# Design review: a nanobody against a bacterial YaeQ family protein

The target was a bacterial YaeQ family protein, possibly a single domain of it. The site consisted mostly of β-strands and their neighbouring loops.

Target sequence: MALKATIYKAVVNVADLDRNQFLDANLTLAQHPSETQERMMLRLLAWIKYANERLQFTRGLSSDDEPELWQLNDHLGIDLWIELGLPDEKRLKKACSRAQEVALFAYNSRAAEIWWQQNQNKLAAYPKLTIWYLDDAQLALLSAFADRTMTLQATLQDGGIWLSDDRNNLEIHLTAWQQPA

Starting nanobody (VHH): QVQLVESGGGLVQPGGSLRLSCAASGFSFSTPGNSLLGWFRQAPGQGLEAVAAIDLAFGVIYYADSVKGRFTISRDNSKNTLYLQMNSLRAEDTAVYYCAAIFFGRSRLSSPDEYWGQGTLVTVSS

Predicted starting complex, target first:
């Protein structure tokens, strides 16, 4: 018996009013057998937050050497490295050595608060690292958008992320635990 | 052909009010496809700033923090016109104001179609 990824499709129209940029995207998300639907939807939110034509989902949980998402430049360098979860400092140090910018999306409220308490002083030494936090209540609401075929309007303004489809409207506010120096 | 024509700009005293209008032709506000209408502004020597927008597909309205509570975006579908009511105007609201319409899902190049008006000047000065 083989466990298979579940495939989701998302058409995402992005209006980034903070950058005055507009983007149409047709995304395929593979939900890995060990990945919750909530984590998959957080990966989608991370893509939206950093929306760019070159931003790609990677092998993610299937590879120890790849982030969840990255943006590669024309010289095979890494402009942006996106992690999800609560990685140890060693992994974040590696990401910061390989990429020009690193963003982490921390979730799982109780565990994330403990992780942050244990790591914040050490992580402050990484000037390339941004740390976003999404609480469990908002993540649950985000997960309600999950469908095998999604059509989403995403609008970014003043640090907020608004998601809409034909059934739902949601305003999401990421907490900035750390921003680049 | 899609056209957007702004009007209603001018000179006004601090604390005053103006209403901007954007007359649209070549498409209809009553066909609510994947589109966004908005007001943007550019002060001298500054970048372009989004002021207010309406997502026509879902009816969601957005405002910049700098104008919340003072400005109101609205539309009249029968006149195919977008409005910006600007109250409690301040000197920092001085800018050229542009109307824009963004149509998603029409380009194979992952770039929405963007149409911009020529702008209308708002000057807030005593």
């Amino acid at each position: 018996m083989a466990l298979k990824a579940t495939i989701y499709k998302a058409v995402v129209n992005v209006a980034d009013l903070d950058r005055n940029q507009f983007l149409d995207a047709n995304l395929t998300l593979a939900q890995h057998p060990s990945e919750t639907q909530e984590r998959m939807m957080l990966r989608l939110l991370a893509w939206i937050k950093y929306a760019n034509e070159r931003l790609q989902f990677t092998r993610g949980l299937s590879s120890d050497d790849e982030p969840e998402l990255w943006q590669l430049n024309d010289h095979l360098g890494i402009d942006l490295w996106i992690e999800l979860g609560l990685p140890d400092e060693k992994r974040l140090k590696k990401a910061c050595s390989r990429a020009q910018e690193v963003a982490l999306f921390a979730y799982n409220s109780r565990a994330a608060e403990i992780w942050w308490q244990q790591n914040q002083n050490k992580l402050a030494a990484y000037p390339k690292l941004t740390i976003w936090y999404l609480d469990d209540a908002q993540l649950a609401l985000l997960s309600a958008f999950a469908d095998r075929t999604m059509t989403l309007q995403a609008t970014l303004q003043d640090g907020g992320i608004w998601l809409s489809d034909d059934r739902n409207n949601l305003e999401i506010h990421l907490t900035a635990w750390q921003q680049p120096a | 052909q899609v056209q957007l024509v702004e009007s209603g700009g001018g000179l006004v005293q601090p604390g005053g009010s103006l209403r901007l209008s954007c007359a649209a032709s070549g498409f209809s506000f009553s066909t609510p496809g994947n589109s966004l209408l908005g007001w943007f502004r550019q002060a001298p020597g500054q970048g372009l700033e989004a002021v207010a927008a309406i997502d026509l597909a879902f009816g969601v309205i957005y405002y910049a923090d700098s104008v919340k509570g003072r400005f109101t975006i609205s539309r009249d579908n029968s006149k195919n016109t977008l409005y910006l009511q600007m109250n409690s105007l301040r000197a920092e609201d001085t800018a050229v104001y542009y109307c824009a319409a963004i149509f998603f899902g029409r380009s194979r190049l992952s770039s929405p179609d963007e149409y911009w008006g020529q702008g209308t000047l708002v000057t807030v000065s005593s």

Residues are numbered sequentially along each chain, not by an antibody scheme. All structures and effects on binding were computed, and none was tested experimentally. Each candidate was built on the baseline, the best design up to that point.

## The CDR2 and CDR3 aromatics

With F58N in CDR2 and R106H in CDR3, predicted affinity was far lower. Phe58 had rested against the target's Gln153, Ser164, Asp165 and Asp166, while Arg106 only grazed target Asp24. The candidate had no reliable binding pose. Losing the broad ring seemed the likelier cause, although the mutations were not separated.

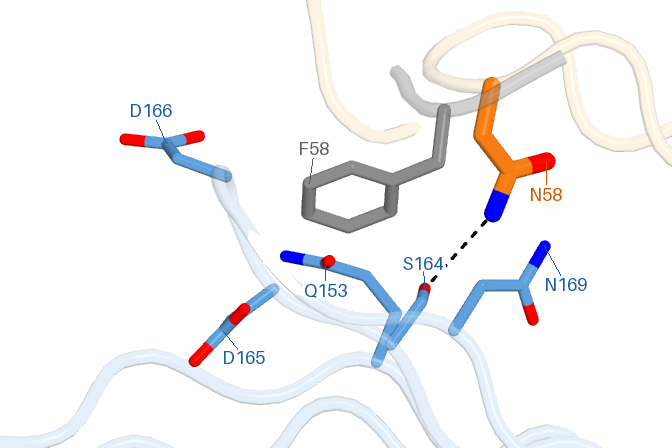
F58N beside target Gln153, Ser164, Asp165 and Asp166, with the old side chain gray, the new one orange and target residues blue. Only one of the repeated predictions is pictured each time, with dashes for its possible hydrogen bonds; the discussion ignores those that don't recur across predictions.

The expected effect of I102F with F104L, both in CDR3, was severely detrimental. Ile102 had packed against target Phe22, and Phe104 against target Asn13, Val14 and Asp24. No dependable complex emerged, suggesting that shape mattered here as well as hydrophobicity.

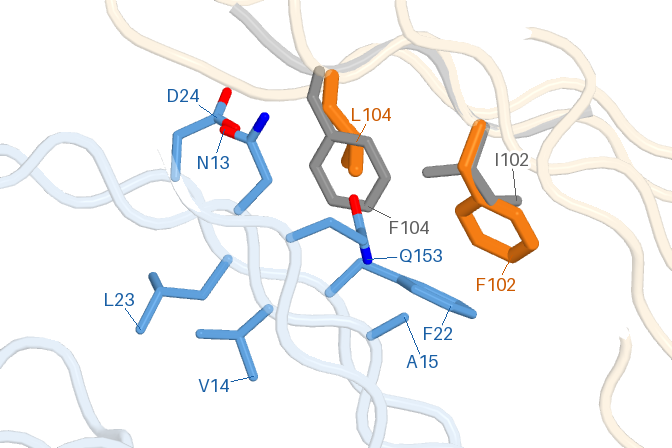
I102F and F104L laid onto the earlier pose, near target Asn13, Val14, Phe22 and Asp24.

The Y62G and F104D candidate was predicted to be far less able to bind. In CDR2, Tyr62 had hydrogen-bonded to target Thr155 and lain against target Trp162. Glycine removed that side chain, while aspartate put a negative charge where Phe104 had met target Asp24. Either could explain why the binder could not be placed with confidence.

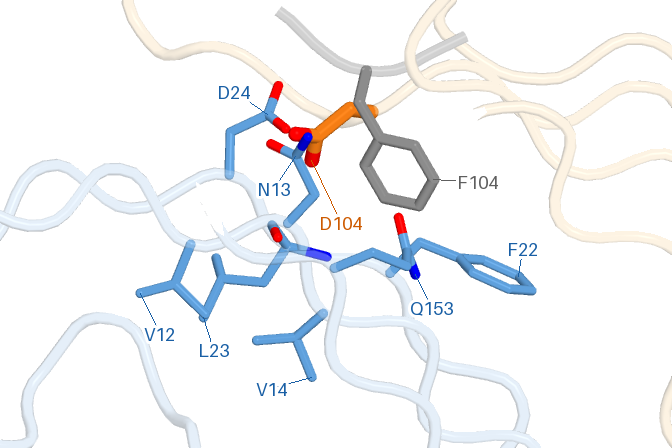
F104D laid onto the earlier pose, near target Asn13, Val14 and Asp24.

## The rim and the centre of the interface

For A57K in CDR2 with S111R in CDR3, modelled binding improved greatly, and this candidate became the baseline. Ala57 had made no steady contact, whereas Lys57 brushed target Thr151. Arg111 kept serine's light contacts with target Asp24 and Glu53 and just reached target Phe22. Binder Phe40 gained packing against target Asn20, while binder Asp55 loosened from target Gln153. These small shifts did not explain so large a gain, though attraction between arginine and the two acids may have helped.

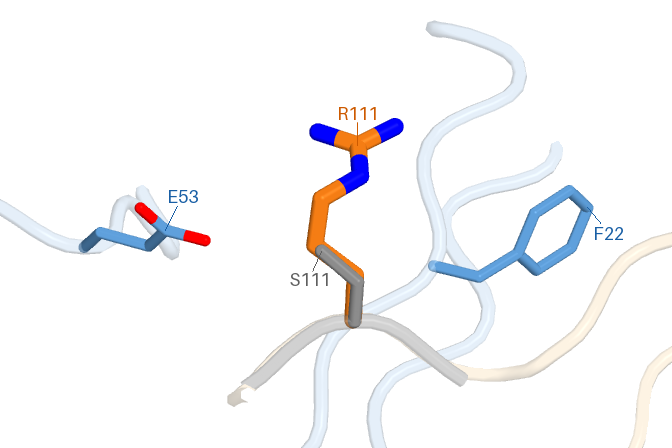
S111R beside target Phe22 and Glu53.

Once N34E in CDR1 and F104L were in the sequence, computed affinity fell sharply. Asn34 had lightly touched target Asn13 and Gln153, and Phe104 had spanned target Asn13, Val14, Ala15, Phe22 and Asp24. No credible pose remained. Leucine may have covered that strand surface poorly, but it again had a companion mutation that could share the blame.

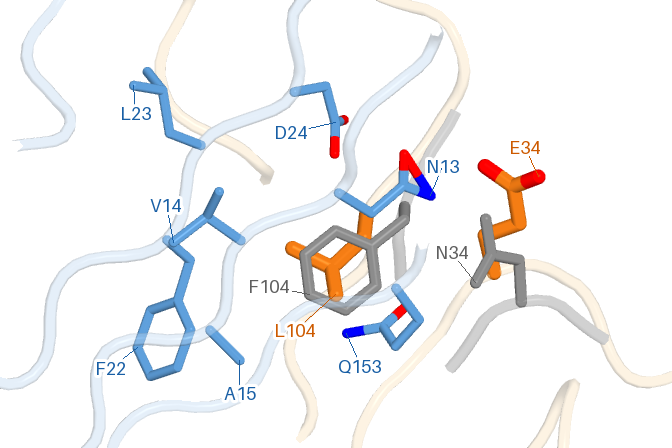
N34E and F104L among target Asn13, Val14, Ala15, Phe22 and Gln153.

The predicted effect of F104T with R111K was strongly detrimental, and no trustworthy complex was found. Lysine preserved the charge that Arg111 had held near target Asp24 and Glu53. Threonine offered far less surface than Phe104, making it the more plausible cause.

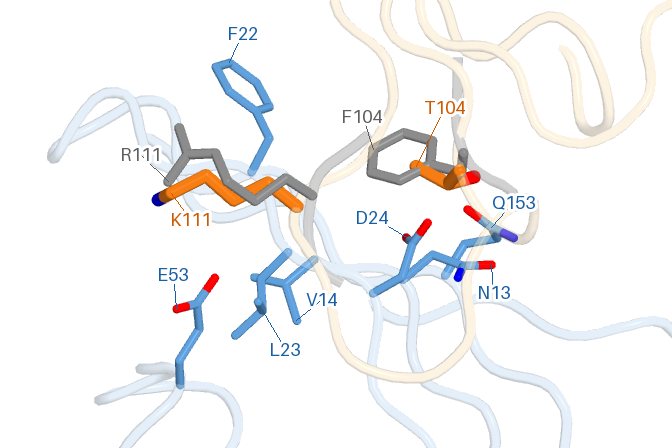
F104T and R111K with target Asn13, Val14, Phe22, Asp24 and Glu53.

The CDR3 mutations I102P and S110R were expected to leave the binder much less able to bind. Ser110 had paired backbone to backbone with target Asp24 and hydrogen-bonded to target Glu53. Proline might have distorted the loop where Ile102 met target Phe22, or arginine might have fitted badly. Without a reliable pose, the cause stayed open.

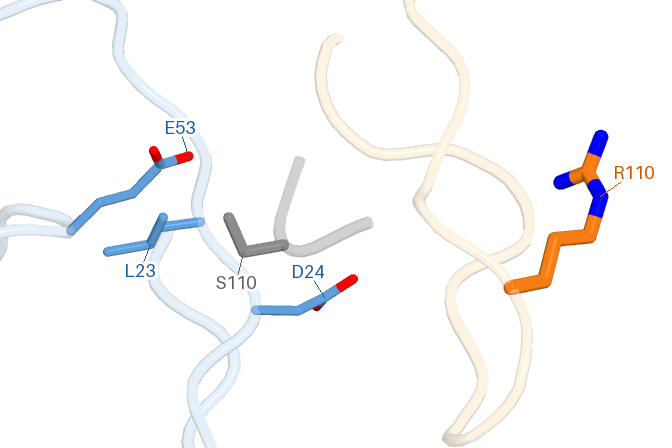
S110R laid onto the earlier pose, near target Leu23, Asp24 and Glu53.

## The patches around target Trp162 and Phe22

Relative to the baseline, predicted binding deteriorated with K57Y and Y62R in CDR2. Tyr57 lost lysine's faint contact with target Thr151. Arg62 still lay against target Trp162, but gave up tyrosine's packing and hydrogen bond with target Thr155, so it appeared to be only a partial substitute.

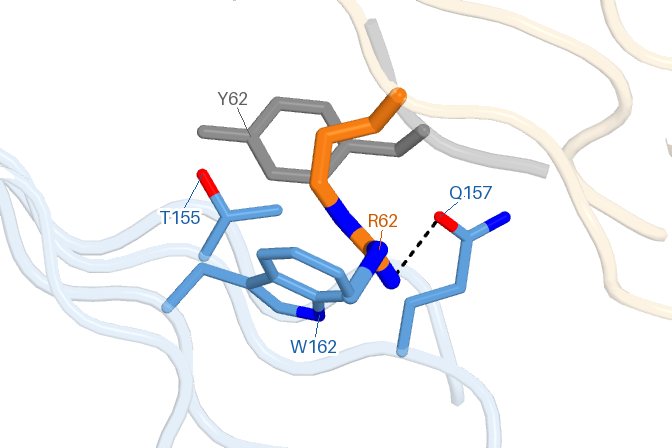
Y62R beside target Thr155, Gln157 and Trp162.

With D55N in CDR2 and E114K in CDR3, modelled affinity was much lower. Asp55 had only skimmed target Gln153, while Glu114 had leaned on target Phe22. The candidate had no convincing pose. Charge reversal at 114 was the more drastic change and the likelier cause.

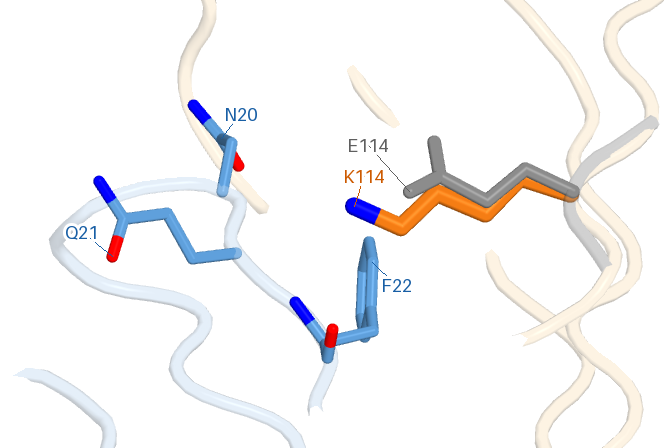
E114K laid onto the earlier pose, near target Asn20, Gln21 and Phe22.

The computed effect of K57S with E114L was detrimental. Ser57 no longer reached target Thr151, while Leu114 packed against target Phe22 as glutamate had. Binder Pro112 lost contact with target Asp24, although binder Phe58, Phe104 and Arg111 gained packing against target Asp166, Leu23 and Glu53, respectively. The contacts gave no clear reason for the decline.

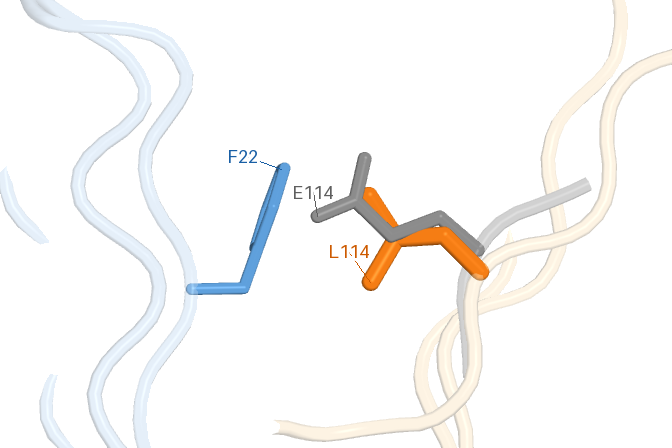
E114L beside target Phe22.

The P112W and E114Y candidate was predicted to be far less able to bind. In CDR3, Pro112 had nestled against target Phe22, Leu23 and Asp24, with Glu114 sharing that same Phe22. No dependable pose survived, perhaps because two large rings crowded a stretch that ran close to the target strand.

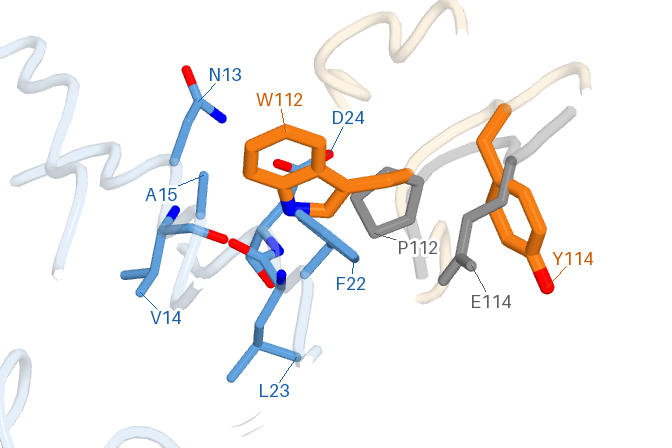
P112W and E114Y with target Phe22, Leu23 and Asp24.

## CDR1 and the CDR3 strand edge

For N34T with S110Y, modelled binding stayed about the same, and the baseline was kept. Thr34 touched target Asn13 and Gln153 as lightly as asparagine had. Tyr110 lost serine's hydrogen bonds to target Glu53 and the Asp24 backbone, but packed against that aspartate instead, which may have compensated.

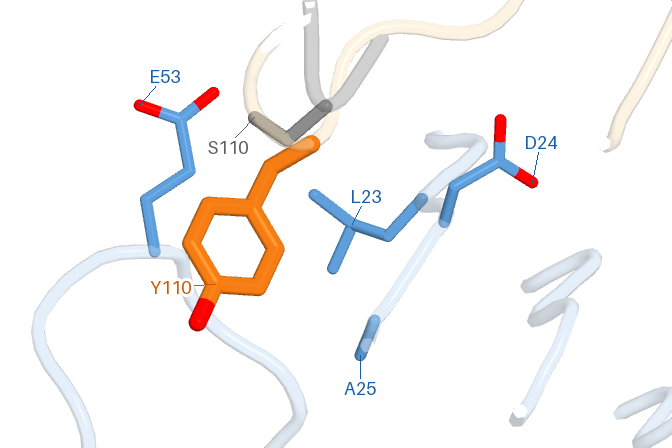
S110Y beside target Leu23, Asp24, Ala25 and Glu53.

Once D55N and P112A were in place, predicted affinity was higher, and both were carried forward. Asn55 grazed target Gln153 as aspartate had. Ala112 gave up proline's packing against target Leu23 and Asp24, but stayed against target Phe22 and formed a backbone-to-backbone hydrogen bond with it. Alanine has the amide hydrogen that proline lacks, which plausibly favored strand pairing, although its contribution was not isolated. Binder Asn34 also gained a hydrogen bond to target Gln153.

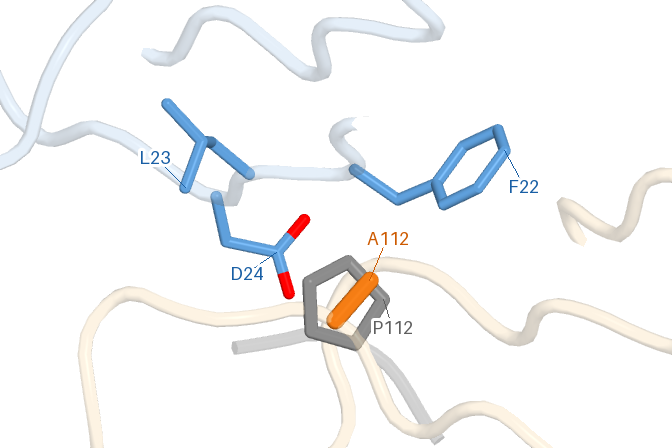
P112A beside target Phe22, Leu23 and Asp24.

The expected effect of N34D with E114M was heavily detrimental. In the baseline, Asn34 hydrogen-bonded to target Asn13 and Gln153, and Glu114 still met target Phe22. Aspartate removed a side-chain hydrogen-bond donor, and methionine removed a charge. With no reliable complex, neither could be singled out.

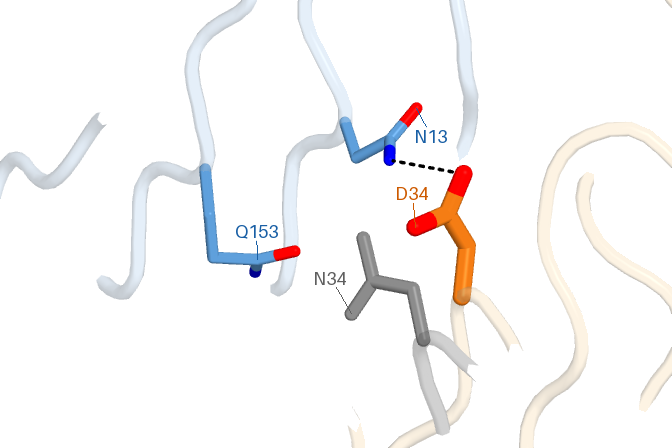
N34D beside target Asn13 and Gln153.

I102D with E114L was predicted to leave the binder much less able to bind. Both original residues had rested on target Phe22, and the candidate could not be placed reliably. An earlier candidate carrying E114L had kept its pose, so suspicion fell on the cost of burying Asp102 against an aromatic ring.

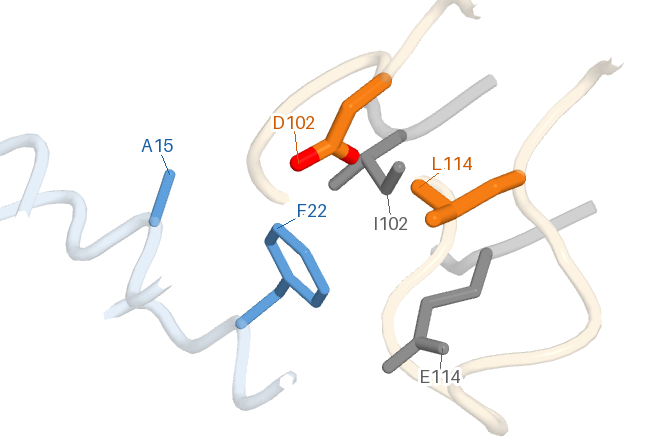
I102D and E114L with target Ala15 and Phe22.

Relative to the baseline, computed binding improved with S35I in CDR1 and R106N in CDR3, and both were kept. Neither residue at 35 contacted the target steadily. Arg106 had grazed target Asp24, whereas Asn106 brushed target Val11 and Asn26. The backbones of binder Gly105 and Arg108 gained hydrogen bonds to target Asn13 and Asn26, respectively, and binder Leu109 settled against target Trp47. Binder Phe104 lost its packing on target Asp24, and binder Ser110 its bond to target Glu53. The benefit may therefore have come indirectly, through a repositioned CDR3.

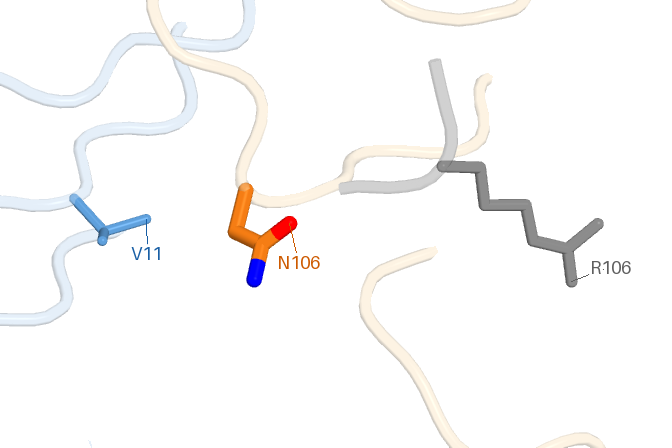
R106N near target Val11, with the old binder laid onto the new pose.

## The whole interface

The best design carried S35I, D55N, A57K, R106N, S111R and P112A, and its predicted binding was far better than that of the start.

Final sequence: QVQLVESGGGLVQPGGSLRLSCAASGFSFSTPGNILLGWFRQAPGQGLEAVAAINLKFGVIYYADSVKGRFTISRDNSKNTLYLQMNSLRAEDTAVYYCAAIFFGNSRLSRADEYWGQGTLVTVSS

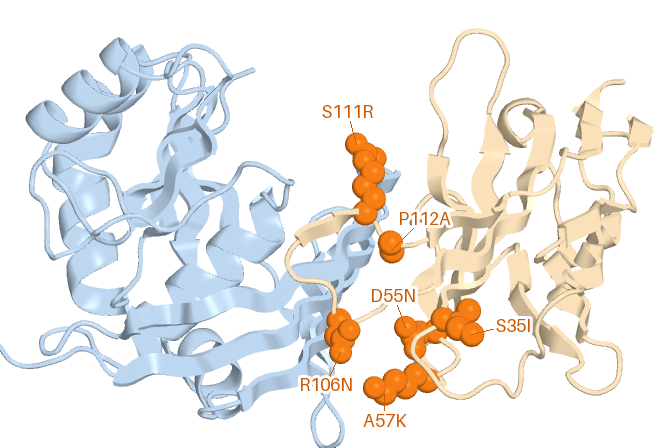
The final complex, with the target pale blue, the binder pale orange and side chains that differ from the start as orange spheres.

The predictions favored a CDR3 that paired its backbone with the target strand: binder Ala112 with Phe22, Ser110 with Asp24, and Ser107 and Arg108 with Asn26. A small residue with a free backbone amide appeared to suit position 112, while 110 tolerated tyrosine. Beside this edge, the favored packing residues were an aromatic Phe104 over target Asn13 to Ala15, and a branched, hydrophobic Ile102 on target Phe22.

Elsewhere, the models favored the ring of Phe58 near target Gln153, the ring and hydroxyl of Tyr62 at target Trp162 and Thr155, and a neutral polar residue at binder position 34. Lys57 and Arg111 were favored as a pair at the rim. Framework Phe40 and Ala50 covered target Leu17 but were never varied.

Candidates were predicted to bind worse when they removed the ring at binder position 58, 62 or 104, placed an acid at 34, 102 or 104, put tryptophan at 112, or replaced Glu114. Every mutation came with a partner, so these preferences for individual positions remain inferences.